Fitting a nanobody to a DUF2148 protein

The surface this nanobody covers combines helices rich in lysine and arginine with a loop carrying hydrophobic side chains and an aspartate. It belongs to a DUF2148 domain-containing protein from Bacillota.

The target sequence is: MLRYVEDMEAELALATAEKMVAAIKTAPKASGQDKVVAAIASGSDKDRIVRKMRKLGEEYEEEFITRDAGCLEKCKCVVLVGVRDVPHGLDHCGMCGFENCAELRKAGGNCALTTTDLGIAIGSAVSIAADSRVDNRVMYSVGKAVSQMDIFPSDVRVCYGIPLSISAKSIFFDRGPGAVLISGKDE

The 119-residue nanobody starts as: QVQLAETGGGLVQPGGARTLSCAASESLDSLTDMGWYRQAPGKPRELVAEIDDGDFGMYGDSLKGRFTISRDNAANTVNLQMNNLAPEDTALYYCNAEVETEDGDIDYWGQGTQVTVSS

Predicted starting complex, target first:
């Protein structure tokens, strides 16, 4: 049997994404309580995320979201990761800057321990992509779109996406002269 | 020519619930995306929820969990369930349908139905 790489790119990206989700699951969590959620999107589900991102970029007038939507469109799949908004409830914690978890929830804030768990899980996931030589980027913009879609439960407010790409030239940094977005230039 | 008719508006107590319904003049199978937008006085129109032809819902910022959109192909309607309503939800709610054509997307709008949450 003869198989060409162009016919395997989607399958290879998906296989890497599955290992990344395993790494998210096994990553350490505070108090051993796993409030991290993960999914893999490809095909039409990925296209829905791209459409939502484009709508957000237009609504917010934020070019970086539209740029990131273009990157995601070119990728084979995306690992989605978020954390449930369930504070750990530790007495005398205060790491979020609030007196207690009741005041945190009243203010609509995010628990510092659960968001740290999310960051550790993301770090574990991207280490697998690096070992696999699969190009990727951790995108807030993907997460923002996902937080407004029927993908994760409604108490998942903090999300990220990690699009995966297999190509000779990185799609995430493939910019011509003058195509770099310069913060502060547009206000 | 797609005509959209909204029903279910009215006065609601804070913390109450309401279901809006949008009836389409054409089969829902011929429409790509349908959804709900709202406009409060002095504010721009904003997305509340939309649903595609695969019954996949998307919501406006901070509305997921309180609001749920669904399709009813038998009744030819798109419904918006709104829970735990607050005075901030007071607005004119519009039904929208988007149809893909060779020349781009065409939007159709209903006349709107008023939802008022007493303060």
């Amino acid at each position: 049997m003869l198989r060409y790489v162009e016919d395997m790119e989607a399958e290879l990206a998906l296989a890497t994404a599955e290992k990344m989700v395993a790494a998210i699951k096994t990553a350490p969590k505070a108090s051993g309580q796993d409030k991290v959620v993960a999914a893999i999107a490809s095909g039409s589900d990925k296209d829905r995320i791209v459409r939502k991102m484009r709508k957000l970029g237009e609504e917010y007038e934020e070019e970086f979201i539209t740029r990131d939507a273009g990157c995601l469109e070119k990728c084979k799949c995306v690992v989605l990761v978020g954390v449930r908004d369930v504070p750990h409830g530790l007495d005398h914690c205060g790491m979020c800057g609030f007196e207690n978890c009741a005041e945190l929830r009243k203010a609509g804030g995010n628990c510092a321990l659960t968001t740290t768990d999310l960051g550790i899980a993301i770090g574990s996931a991207v280490s697998i992509a690096a070992d696999s030589r699969v190009d990727n980027r951790v995108m807030y913009s993907v997460g923002k779109a996902v937080s407004q879609m029927d993908i994760f439960p409604s108490d998942v407010r903090v999300c990220y996406g990690i699009p995966l790409s297999i190509s000779a030239k990185s799609i995430f940094f493939d910019r011509g002269p003058g195509a770099v977005l310069i913060s502060g230039k547009d206000e | 020519q797609v005509q959209l008719a909204e029903t279910g508006g009215g006065l609601v107590q804070p913390g109450g619930a309401r279901t809006l319904s949008c009836a389409a003049s054409e089969s829902l199978d011929s429409l790509t995306d349908m959804g709900w937008y709202r406009q409060a006085p002095g504010k721009p129109r904003e997305l509340v929820a939309e649903i595609d032809d695969g019954d996949f819902g998307m919501y406006g910022d901070s509305l997921k969990g309180r609001f749920t959109i669904s399709r009813d192909n038998a009744a030819n309607t798109v419904n918006l369930q709104m829970n735990n309503l607050a005075p901030e939800d007071t607005a004119l709610y519009y039904c929208n349908a988007e149809v893909e054509t060779e020349d781009g997307d065409i939007d159709y709008w209903g006349q709107g139905t008023q939802v008022t949450v007493s303060s």

Every structure and every effect on binding described here comes from computation, not experiment. Residues are numbered sequentially along each chain, without an antibody numbering scheme.

At the start, most contacts come from the binder's second hypervariable loop, CDR2, with help from its framework. Each variant makes its swaps in the binder, starting from the best design so far.

What happens with Asp52 to Tyr and Tyr59 to Thr, both in CDR2? Predicted affinity falls sharply. Asp52 had formed a salt bridge with the target's Arg48, while Tyr59 lay against the target's Asp150 and hydrogen-bonded to it. The variant cannot be placed reliably, so either the lost charge or the lost ring could be responsible.

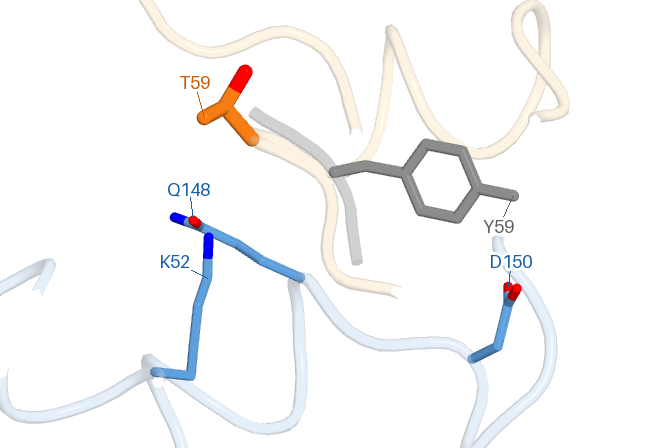
Tyr59 to Thr is overlaid on the earlier pose near target Lys52, Gln148 and Asp150, with the old side chain gray, the new one orange and the target's residues blue. In every panel, a dashed line is a polar contact in that particular model; the text counts only contacts that most of the models share.

How about Gly57 to Arg with Tyr59 to Gln? This pair scores far below the start. The original residues made backbone-to-backbone hydrogen bonds with the target's Asp150 and Gln148, respectively. Such bonds can survive a new side chain, but the modelled complex is too uncertain to show whether they do.

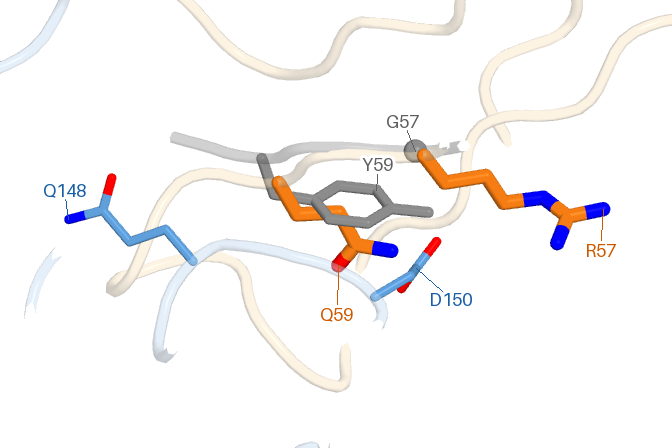
Gly57 to Arg and Tyr59 to Gln are superimposed on the earlier pose beside target Gln148 and Asp150.

What do Glu50 to Ala and Phe56 to Lys do in the same loop? The modelled interaction gets much weaker. Glu50 had paired with the target's Lys55, and Phe56 rested against its Arg48, Met149, Asp150 and Ile151. No dependable arrangement emerges, though removing an acid and adding a base plausibly suits this positive surface poorly.

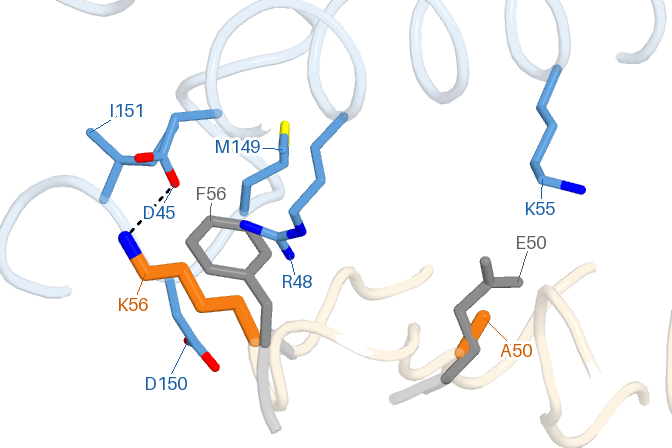
Glu50 to Ala and Phe56 to Lys appear with target Arg48, Lys55, Met149, Asp150 and Ile151.

What if Asp33 to Arg in CDR1 joins Gly54 to Asp and Met58 to Ala in CDR2? Predicted affinity rises, and this becomes the best design so far. Where Gly54 only grazed the target's Arg48, Asp54 forms a salt bridge with it. Ala58 keeps methionine's contact with the target's Met149 but gives up its Arg48 and Lys52. Position 33, previously without a steady partner, now lies against the target's Arg51 despite their like charges.

Elsewhere, the binder's Glu98 gains a salt bridge to that Arg51 and its Lys64 settles against the target's Gln148 and Met149, while its Phe56 leaves the target's Asp150. The new charge pairs may explain the gain, but no single swap can be credited.

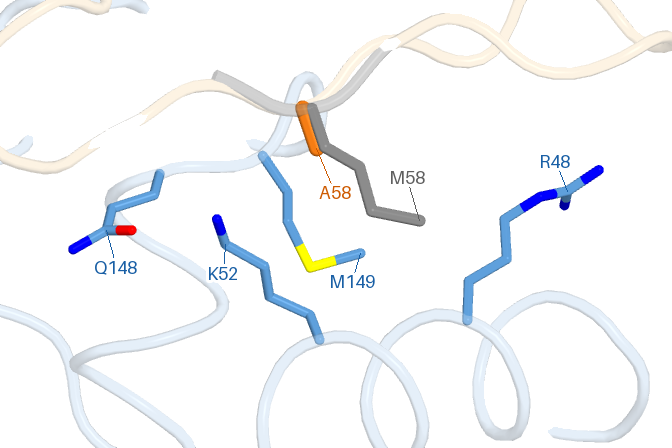
Met58 to Ala is shown among target Arg48, Lys52, Gln148 and Met149.

How does this design respond to Arg33 to Lys, Asp52 to Asn and Phe56 to Tyr? It is predicted to bind far worse. The model cannot settle on its position. Asparagine lacks the charge that paired with the target's Arg48, and tyrosine adds a hydroxyl to a ring that touched the target's hydrophobic Met149 and Ile151, so even these modest changes could be costly.

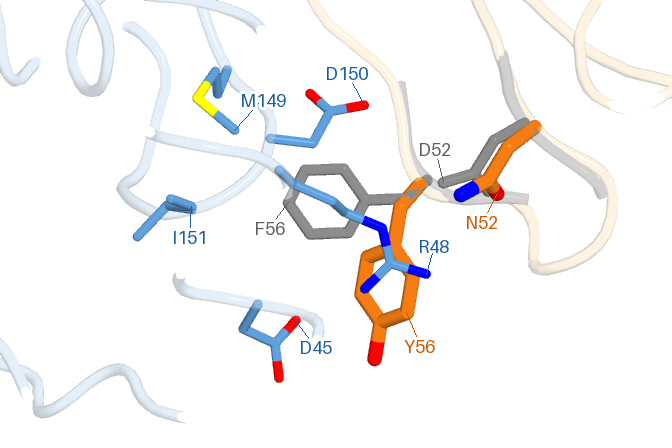
Phe56 to Tyr and Asp52 to Asn are laid onto the earlier pose near target Arg48, Met149 and Ile151.

What comes of Asp52 to Gln together with Glu98 to Gln in CDR3? The variant is much less likely to bind, by the model. These acids had formed salt bridges with the target's Arg48 and Arg51. The new contacts are uncertain, but neutral amides probably make poor substitutes opposite arginines.

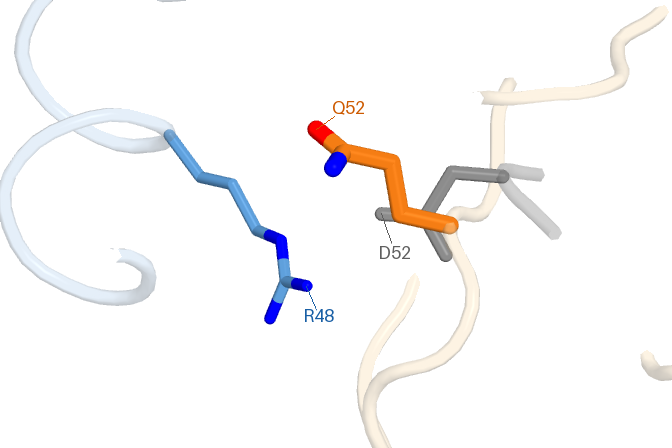
Asp52 to Gln is drawn beside target Arg48.

Where do Asp54 to Glu and Phe56 to Val lead? Predicted affinity drops steeply. Glu54 keeps the salt bridge to the target's Arg48, and Val56 still touches that arginine, but it no longer reaches the target's Met149 and Ile151. Lost hydrophobic packing is the likelier cause, apparently outweighing gains such as a hydrogen bond from the binder's Asp61 to the target's Gln148.

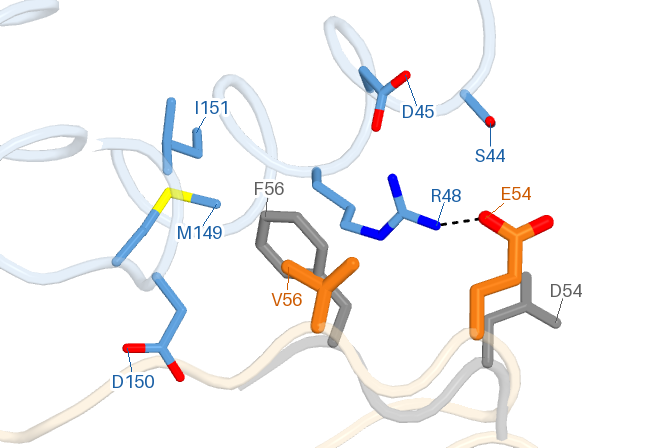
Phe56 to Val and Asp54 to Glu appear with target Arg48, Met149, Asp150 and Ile151.

What about Arg33 to Trp with Glu100 to Gln in CDR3? The modelled interaction gets stronger, and both swaps are kept. Trp33 lies against the target's Arg51 as arginine did, but offers a flat, neutral ring, which probably relieves repulsion. Position 100 has no lasting contact before or after, though an indirect effect is possible.

The binder's Glu98 also gains a salt bridge to the target's Lys55, and its Phe56 regains the target's Asp150. Its Lys64 trades packing against the target's Gln148 and Met149 for a hydrogen bond to the backbone of target Ser147.

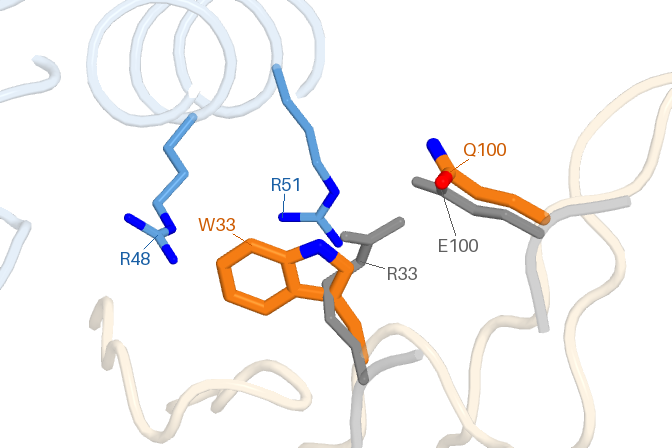
Arg33 to Trp and Glu100 to Gln are shown with target Arg48 and Arg51.

How do Asp52 to Leu, Phe56 to Leu and Gly57 to His fare? They score far below the best design so far. There is no trustworthy structure to inspect, but leucine can supply neither the charge that met the target's Arg48 nor the broad ring that spanned from there to the target's loop.

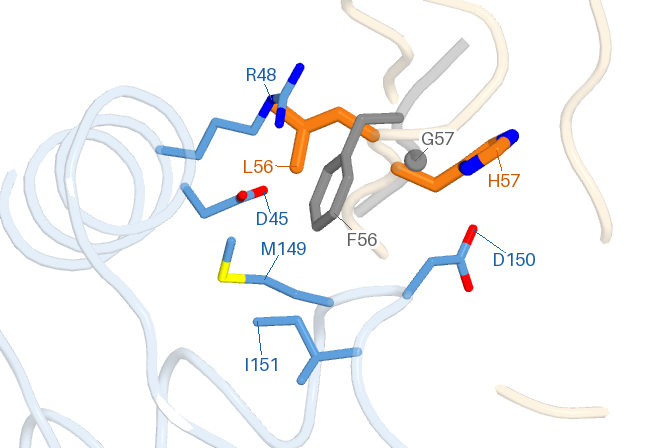
Phe56 to Leu and Gly57 to His are overlaid on the earlier pose near target Arg48, Met149, Asp150 and Ile151.

What follows from Asp54 to Trp and Gly57 to Ile? Predicted binding is much weaker. Asp54 had paired with the target's Arg48, and Gly57 bonded to the backbone of the target's Asp150. The bulkier side chains may be hard to fit, although the variant's uncertain placement leaves that a guess.

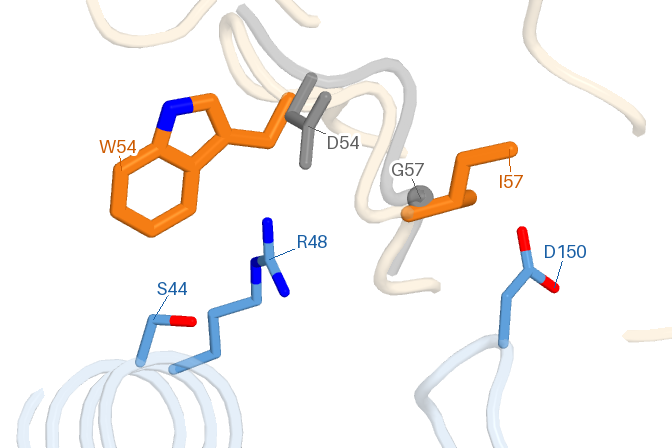
Asp54 to Trp and Gly57 to Ile are set on the earlier pose beside target Ser44, Arg48 and Asp150.

And Trp33 to Ile, Gly57 to Ala and Tyr59 to Leu? Predicted affinity falls a long way. Two aromatic rings disappear, one that lay on the target's Arg51 and one on a residue whose backbone bonded to the target's Lys52 and Gln148. Either might matter, but the model finds no convincing fit to tell them apart.

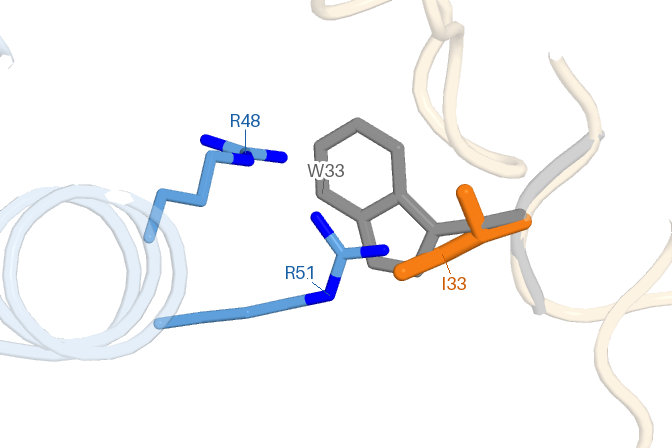
Trp33 to Ile is superimposed on the earlier pose near target Arg48 and Arg51.

What happens when Gly57 to Arg is paired with Tyr59 to Phe? The variant is predicted to bind better and becomes the best design so far. Both positions keep their backbone hydrogen bonds, and Arg57 adds packing and a salt bridge with the target's Asp150, which the binder's Phe56 stops touching. Arg57 fared badly alongside Gln59, suggesting that a ring at 59 matters, though other binder positions have changed since then.

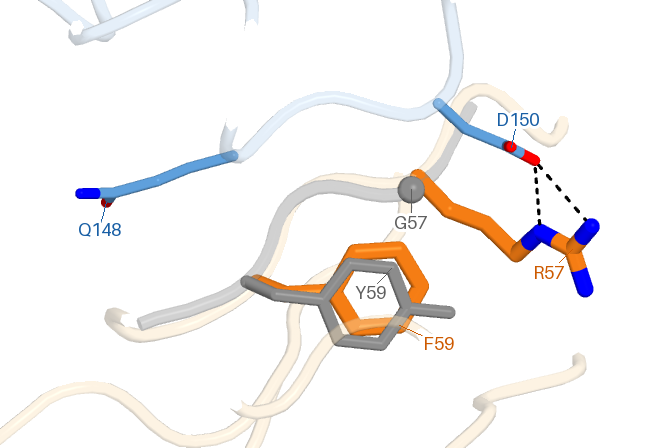
Gly57 to Arg and Tyr59 to Phe appear beside target Gln148 and Asp150.

What is the effect of Arg57 to His and Gln100 to Trp? The modelled interaction gets weaker. His57 still touches and hydrogen-bonds to the target's Asp150 but loses the salt bridge. Trp100 rests on the target's Arg51, which glutamine only brushed. That extra contact brings no net gain, and either swap could be at fault.

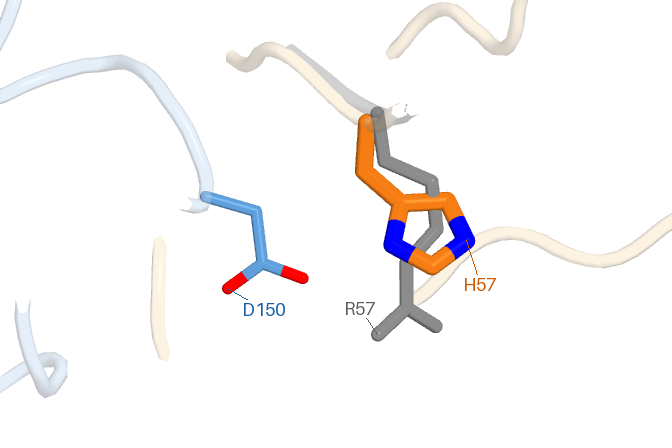
Arg57 to His is drawn next to target Asp150.

How about Asp52 to Glu with Gln100 to Asn? This variant is predicted to bind far worse. Glu52 retains the salt bridge to the target's Arg48, and position 100 loses only a marginal contact with the target's Arg51. The contacts do not explain so large a drop.

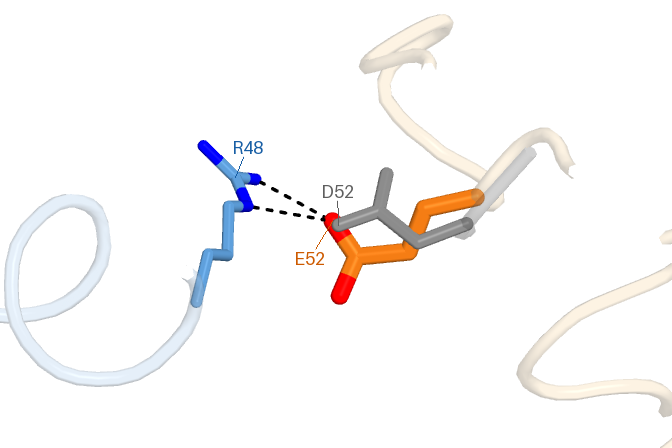
Asp52 to Glu is shown with target Arg48.

What do Asp54 to Gln and Arg57 to Leu change? Predicted affinity stays about level, and the swaps are not kept. Salt bridges from these positions to the target's Arg48 and Asp150 vanish, as does contact between the binder's Ala58 and the target's Met149. Leu57 preserves the backbone bond and packing with Asp150. Neither salt bridge therefore seems essential.

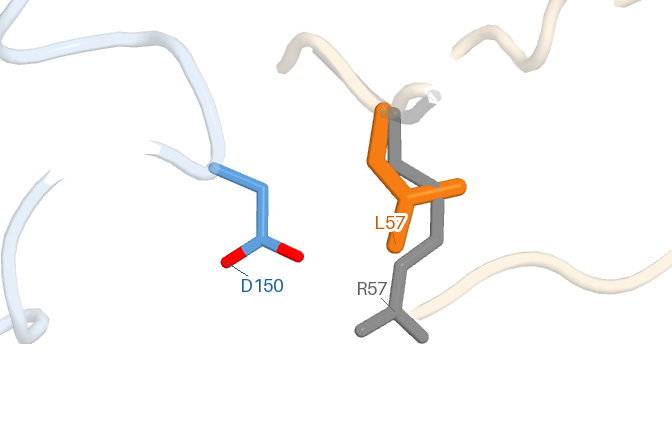
Arg57 to Leu appears beside target Asp150.

The best design overall carries Asp33 to Trp, Gly54 to Asp, Gly57 to Arg, Met58 to Ala, Tyr59 to Phe and Glu100 to Gln. Its interface is modelled with confidence, and it is predicted to bind far better than the start.

Its sequence is: QVQLAETGGGLVQPGGARTLSCAASESLDSLTWMGWYRQAPGKPRELVAEIDDDDFRAFGDSLKGRFTISRDNAANTVNLQMNNLAPEDTALYYCNAEVQTEDGDIDYWGQGTQVTVSS

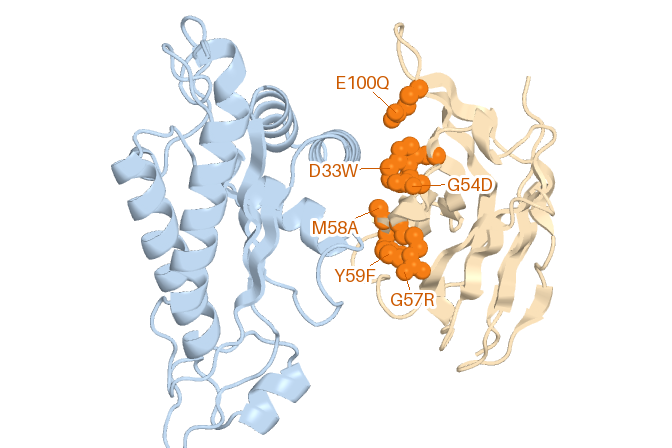
The whole final complex shows the target in pale blue and the binder in pale orange, with side chains that differ from the start as orange spheres.

The predictions favor a binder that meets this target's basic helices with acids. Binder Asp52 and Asp54 pair with target Arg48, binder Glu50 with target Arg51, binder Glu98 with target Arg51 and Lys55, and framework Asp61 with target Lys144. Along the target's loop and the adjoining helix end, binder positions 57 and 59 pair backbone to backbone, and the binder's Lys64 adds hydrogen bonds.

They also favor aromatic rings on the binder: Trp33 against target Arg51, Phe56 across target Arg48, Met149 and Ile151, and Phe or Tyr at 59. Position 57 accepts Arg or Leu against target Asp150, and 54 can be neutral Gln, at least alongside Leu57. The clearest thing to avoid is replacing the binder's Asp52 or Phe56. Neither is ever swapped alone, but every variant that changes one, even conservatively, is predicted to bind far worse.